The target is an IS200/IS605 family transposase, or possibly one domain of it, from an Anaerolineales bacterium: MSLKGYHKLFVHLVWSTDERQPLIDAHEETVLYEALIAKAKALQCVPIAIGGMADHVHMLLAIKPSLAVSTLVQKLKGMSSRLMSSEISPGKAFRWQEGYGAFTVGPPEVAAVAHYVQNQKRHHNEGRLVDRWENW

The starting binder is an 87-residue miniprotein: MSVEEIENELKEIKEELKEIGASKEVIDEIEELLKKIKKMPDKLSEEEADEFENALDILAFKLIKDGSPKNEEKKRKIIEKIFRILE

The predicted pose of the binder on its target:
């Protein structure tokens, strides 16, 4: 029996900048998201969608049962905070807010959640938000 | 993973980076990591492992930003190897 490679566990992760300050500009966002995607893959998760605003990040991932969600978030936030501070925007006092939102996503809901995550700019611009995912 | 295993993995990654045409900045960065690992004890404390993870994250990021390599699939796989070395 193979124990690898089947991930039917989906998690929607959300975390914010300290005090929700708008610390992530468009250029920084592009490189930040690329790093987050690569790190998640290295942790043997499957990133399905990523999006956000200047003050927060959403990720939808298929996760591995053996990896604690808290460990996944710790590694993603730790790596990205370090990169923002030292490499991407080394003139800002960049910090993530303590804590995170994590929500289970059933397989039938994956496409809808992925769409919401991928279209964060539009959803926030139009005020079409899912409160429990934005206020956690 | 032992220090020796980490060092051997980094040497392999350095050769792969050269093969895909990584920039001087990326090559210099992995060479600095190789110098650091040579100064570390055979077993890393939790603090030493965290410090080395920080340095590996920076290497991976510099490779992410490196526009010199043209083989994007090989570049992506190397990035994943760098991020995974601490698992």

The target site is helical. It mixes nonpolar residues (V31, A35, A38, A42, L43, M79, L83, I88) with basic ones (K39, K41, K75, R82), acidic ones (E34, E87) and the polar S86. All structures and outcomes here come from computer prediction, not from experiment. Each variant is built on and compared with the template, the best design so far. At first that is the starting binder, which cannot be placed reliably on the target.

What happens when the binder takes F61Y in helix 3 together with F83R in helix 4? The variant ranks worse. One ring gains a hydroxyl and the other gives way to a positive charge, but neither design has a dependable pose, so contacts cannot explain the result.

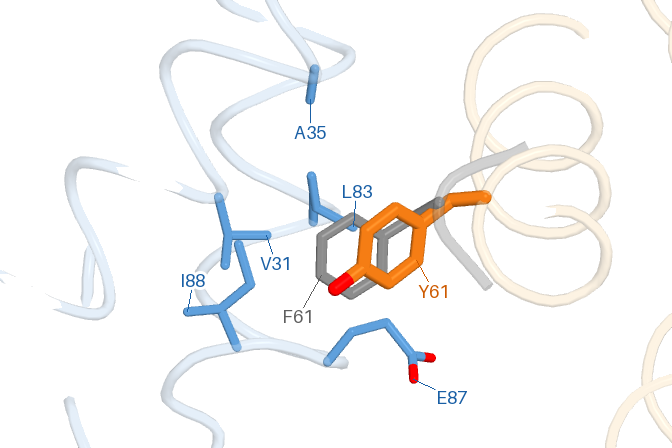
F61Y near target V31, L83, E87 and I88, with the old side chain gray, the new one orange and target residues blue. These views use one predicted model apiece and draw its polar contacts as dashes; only those that persist from model to model count as bonds in the text.

What about F83Y alone? It underperforms in silico. The change adds only a hydroxyl, and with the pose still uncertain, its surroundings are unknown.

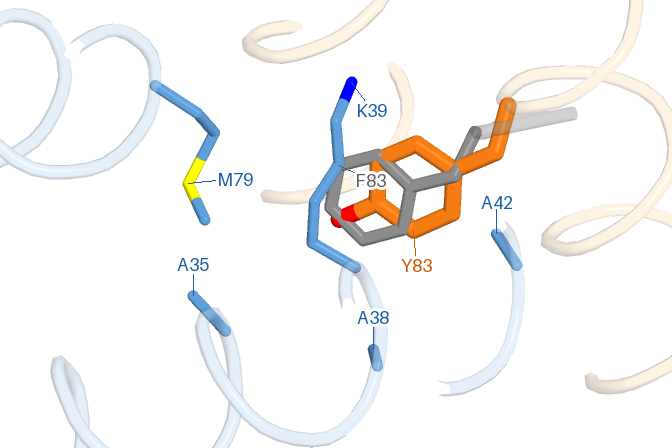
F83Y beside target A35, A38, K39 and M79.

How does D50E in helix 3 fare when paired with E80I in helix 4? The pair is predicted to stabilize the complex greatly and becomes the template. A well-defined pose appears, with binder I80 resting against target K41 and A42, while binder E50 makes no lasting contact. Isoleucine plausibly suits an alanine and a lysine's hydrocarbon stem better than glutamate does, though neither change is tested alone.

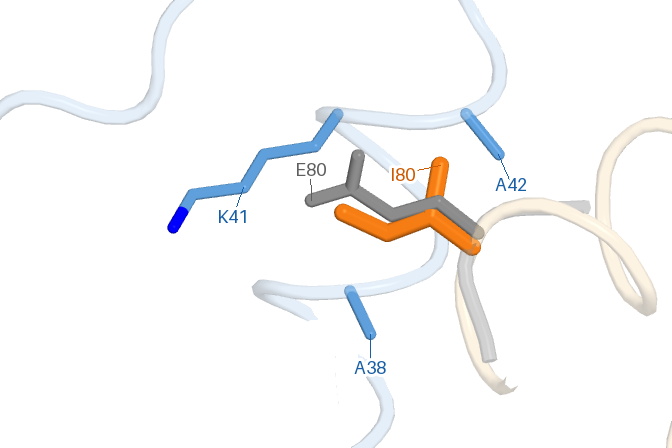
E80I with target A38, K41 and A42.

What does I64M do in helix 3? It ranks worse. Methionine lies against target E34 and A35 just as isoleucine does, but binder I80 loses target K41, and binder E87 loses its salt bridge to target K75. The longer, more flexible chain may shift how the binder sits.

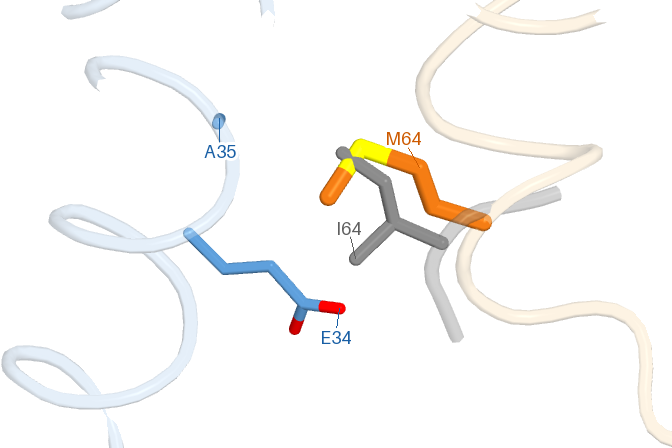
I64M against target E34 and A35.

And two positive charges, E53K and I79R? They are expected to reduce affinity sharply, and the pose becomes uncertain. Binder E53 forms salt bridges with target K39 and K75, so a lysine there probably meets repulsion. Binder I79 only grazes target A38, but its replacement could also contribute.

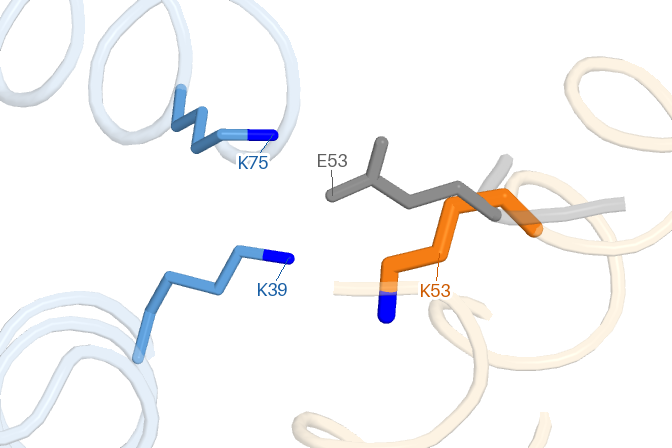
E53K facing target K39 and K75.

How does I64T compare with the template? It ranks far worse. The contacts of binder I64 with target E34 and A35 give way to no reliable pose. Threonine keeps the branching but is smaller and polar; taken with methionine, this suggests that both shape and hydrophobicity matter.

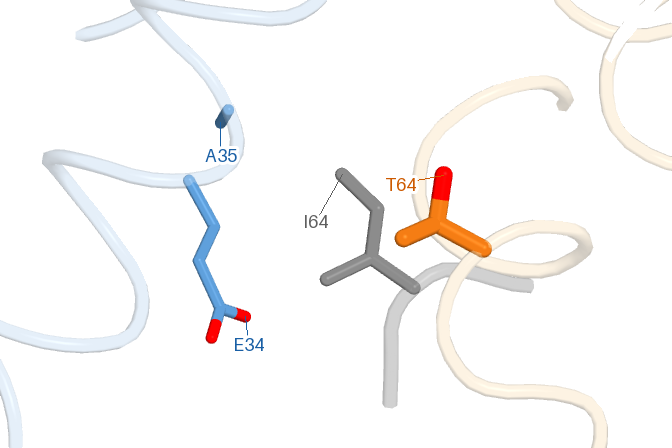
I64T beside target E34 and A35.

Does V3A in helix 1 make a difference? The ranking is essentially unchanged, and the template stays. Neither side chain holds a contact with the target. Binder R84 loses a hydrogen bond to the backbone of target A42, apparently at little cost.

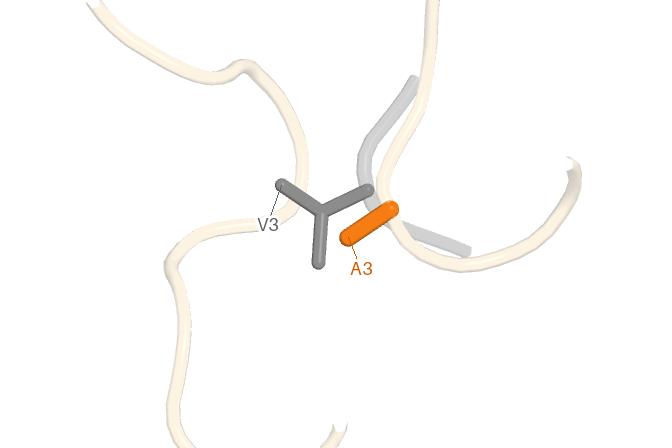
V3A, with no target residue near enough to be drawn.

What follows from combining I64K and R84V? The variant underperforms badly in silico and has no trustworthy pose. Binder position 64 trades its nonpolar contact with target E34 and A35 for a charged chain, while position 84 gives up the arginine that touches and hydrogen-bonds to target A42. Either could be responsible.

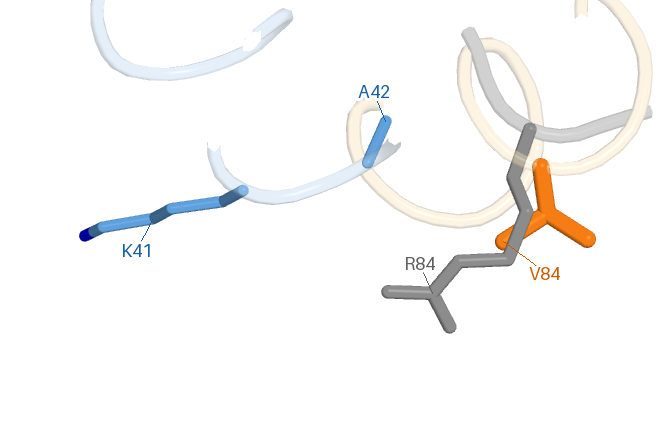
R84V near target K41 and A42, with the variant laid onto the earlier design's pose.

What does F61Y do by itself on this template? It is expected to enhance affinity, and it is carried forward. Tyrosine keeps phenylalanine's contacts with target V31, L83, E87 and I88. Elsewhere, binder I80 gains target A38, binder F83 gains target A35, and binder E87 pairs with target K39. Binder E53 and D57 lose salt bridges to target K75 and K39, respectively. The benefit may come from this reseating, since the hydroxyl shows no hydrogen bond to the target.

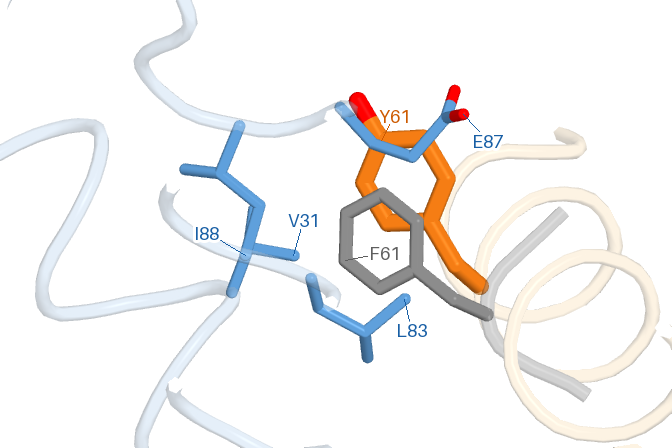
F61Y among target V31, L83, E87 and I88.

With that tyrosine in place, how does I64M fare? It ranks far worse. Methionine again touches target E34 and A35, but binder F83 loses target A35, and target K39 pairs with binder D57 instead of binder E87. Again, the cost seems to lie in disturbed contacts elsewhere.

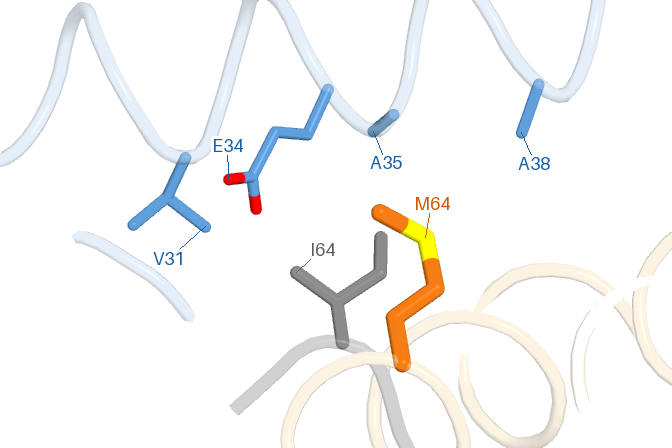
I64M with target V31, E34, A35 and A38.

What if E87D shortens the binder's last side chain? The change is predicted to destabilize the complex severely. Glutamate forms salt bridges with target K39 and K75 and leans on target L43 and K75; aspartate merely brushes L43. Binder F83 also loses target A35. The charge is the same, so reach is probably what matters.

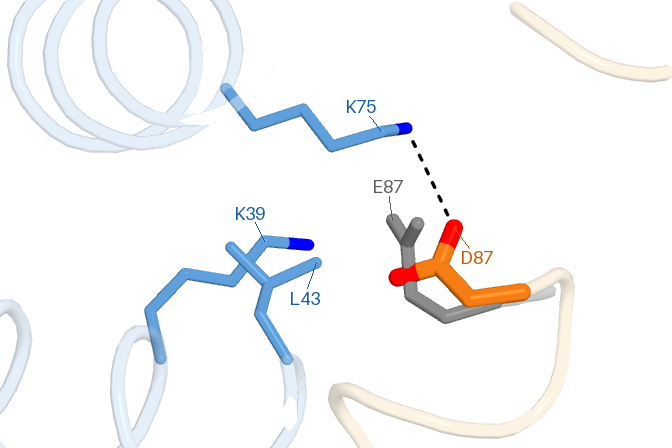
E87D with target K39, L43 and K75.

How about D57R in helix 3? The variant ranks far worse and can no longer be placed with confidence. The binder's aspartate touches target M79 and L83 and forms a salt bridge with target R82. Arginine would put a bulky like charge beside R82, a likely source of trouble.

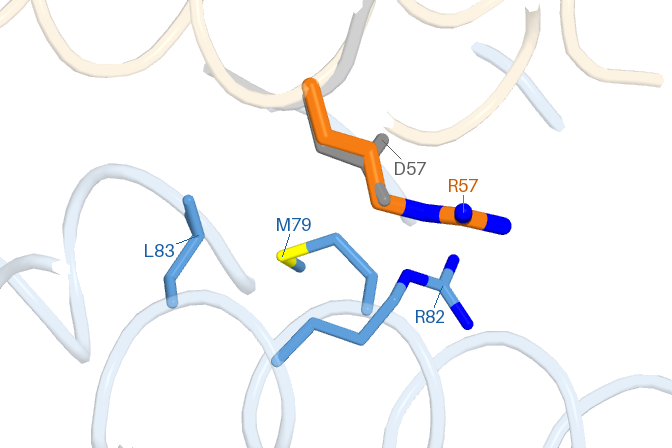
D57R near target M79, R82 and L83, with the variant laid onto the earlier design's pose.

What do R84Q and E87K do together? A large drop in affinity is predicted. Binder Q84 keeps the contact with target A42 and adds a hydrogen bond to its backbone, but binder K87 forfeits both salt bridges and sits close to the like charge of target K75. Binder Y61 and K65 gain polar contacts with the target's E87, while binder I58, Y61 and F83 each lose some packing. The charge reversal is the likelier cause, though it is not isolated.

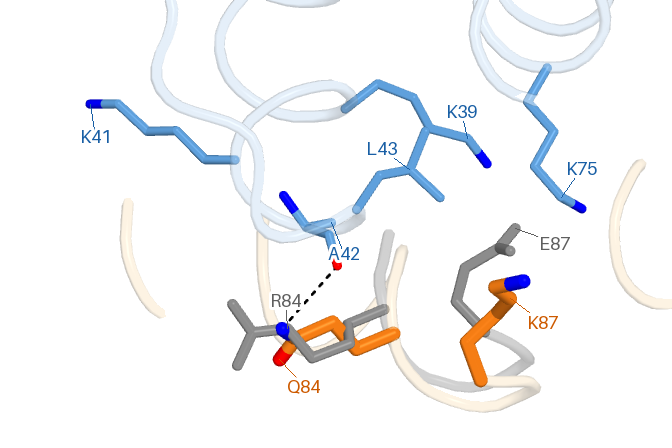
E87K and R84Q with target K39, A42, L43 and K75.

What comes of enlarging the ring with Y61W? The variant underperforms by a wide margin in silico. Of tyrosine's target partners V31, L83, E87 and I88, tryptophan keeps only L83. Binder I58 and F83 also lose packing, despite new salt bridges from binder D57 to target K39 and binder K65 to target E87. The double ring is probably a poor fit.

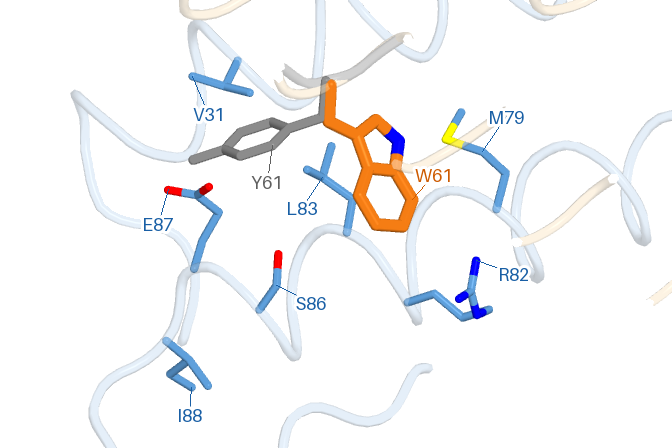
Y61W among target V31, L83, E87 and I88.

How does F83Y behave on the present template? It ranks far worse, leaving the pose unresolved. Binder F83 nestles among target A35, A38, K39 and M79, with a backbone hydrogen bond to K39. This largely nonpolar pocket may have neither room nor a partner for a hydroxyl.

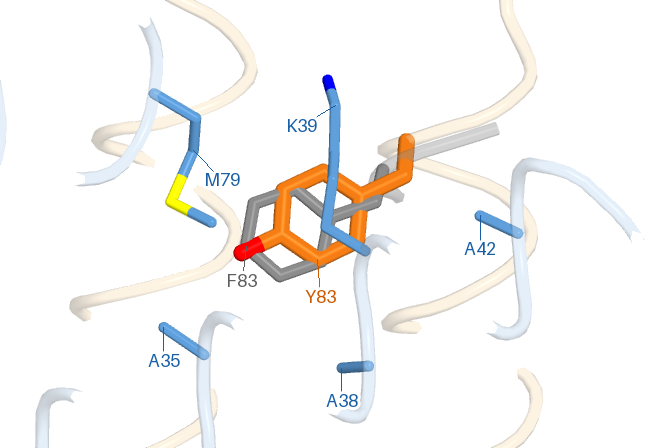
F83Y among target A35, A38, K39 and M79.

And N54I with I58W, both in helix 3? The pair is predicted to destabilize the complex strongly, and no reliable pose remains. In the template, binder N54 touches and hydrogen-bonds to target R82, and binder I58 rests on target E87. Tryptophan's bulk or isoleucine's branching could interfere, but their effects cannot be separated.

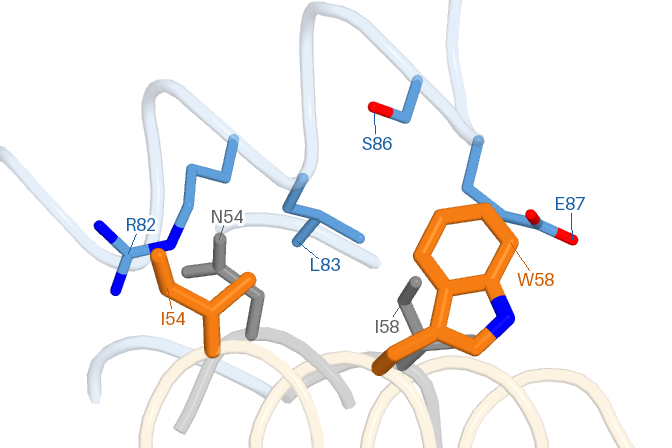
I58W and N54I near target R82, L83, S86 and E87.

What happens when E53Q accompanies F83Y? The variant ranks far worse, again without a settled pose. Glutamine removes the charge that pairs binder E53 with target K39, and tyrosine alters the ring lodged by target A35, A38, K39 and M79. Since F83Y alone also ranks far worse, this says little about E53Q.

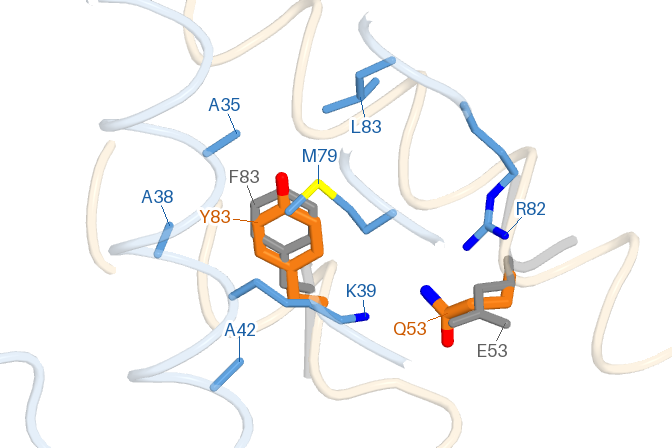
F83Y and E53Q with target A35, A38, K39, M79 and R82.

What does N54L do alone? It outperforms the template in silico and replaces it. Leucine gives up asparagine's hydrogen bond to target R82 but still lies against that residue, and binder E53 now leans on R82 too. Nonpolar contact along the arginine's stem seems to be worth more than the hydrogen bond.

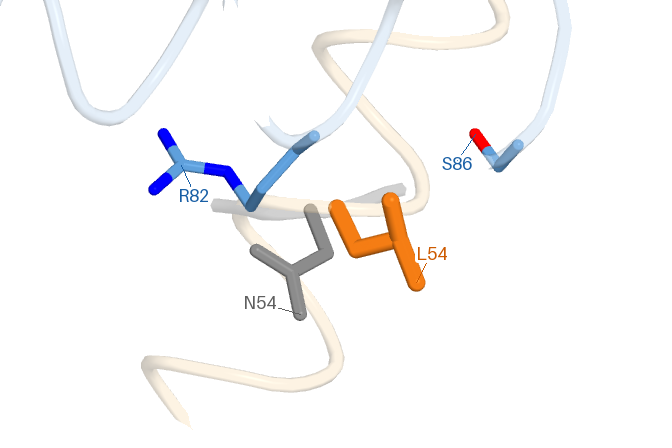
N54L beside target R82 and S86.

How does L33V in helix 2 fare alongside E53Y? The variant is expected to reduce affinity greatly. Binder position 33 has no stable target contact either way. Binder Y53 still touches target R82 but lacks the salt bridge that E53 makes with it in this template, although binder E50 gains one. The lost charge may be the cause, but an effect of L33V on the binder's fold cannot be excluded.

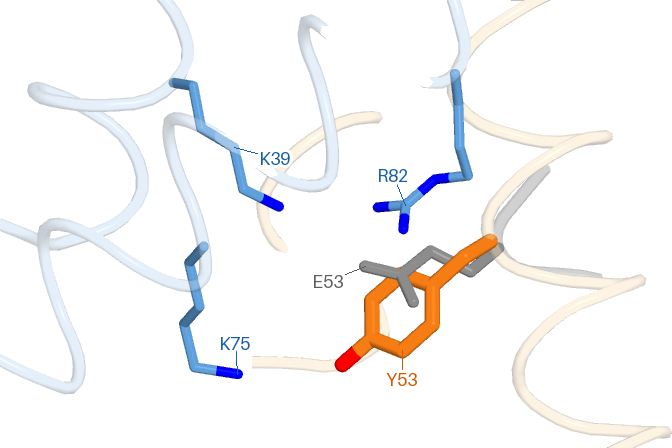
E53Y with target K39, K75 and R82.

The best design carries D50E, N54L, F61Y and E80I, ranks far better than the start, and has a confidently predicted interface: MSVEEIENELKEIKEELKEIGASKEVIDEIEELLKKIKKMPDKLSEEEAEEFELALDILAYKLIKDGSPKNEEKKRKIIIKIFRILE

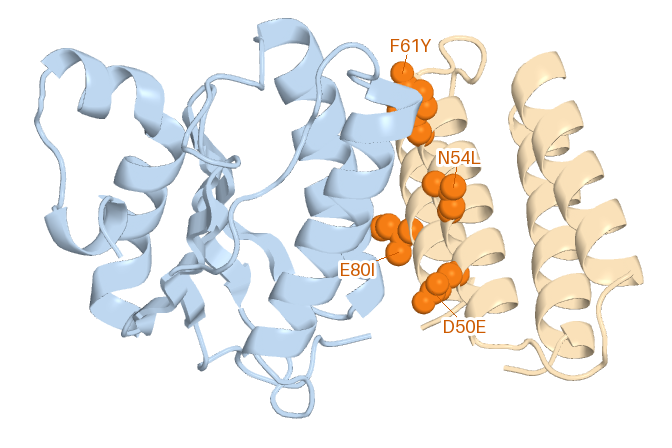
The final complex, with the target pale blue, the binder pale orange and the side chains that differ from the start as orange spheres.

What, then, does this target want? The predictions favor a nonpolar face on binder helices 3 and 4: tyrosine at 61 against target V31, L83, E87 and I88, isoleucine at 64 on target E34 and A35, and phenylalanine at 83 among target A35, A38, K39 and M79. Binder I80 covers target A38, K41 and A42, while binder I58 and R84 touch target E87 and A42, though these three are never varied alone.

Around that face, the predictions favor acids that reach the target's positive charges. Binder E87 spans target K39 and K75, and binder E53 and D57 pair with target R82, against which binder L54 also lies. They disfavor positive charge in place of those acids, a shorter acid at binder position 87, tryptophan at 61, methionine or threonine at 64, and tyrosine at 83.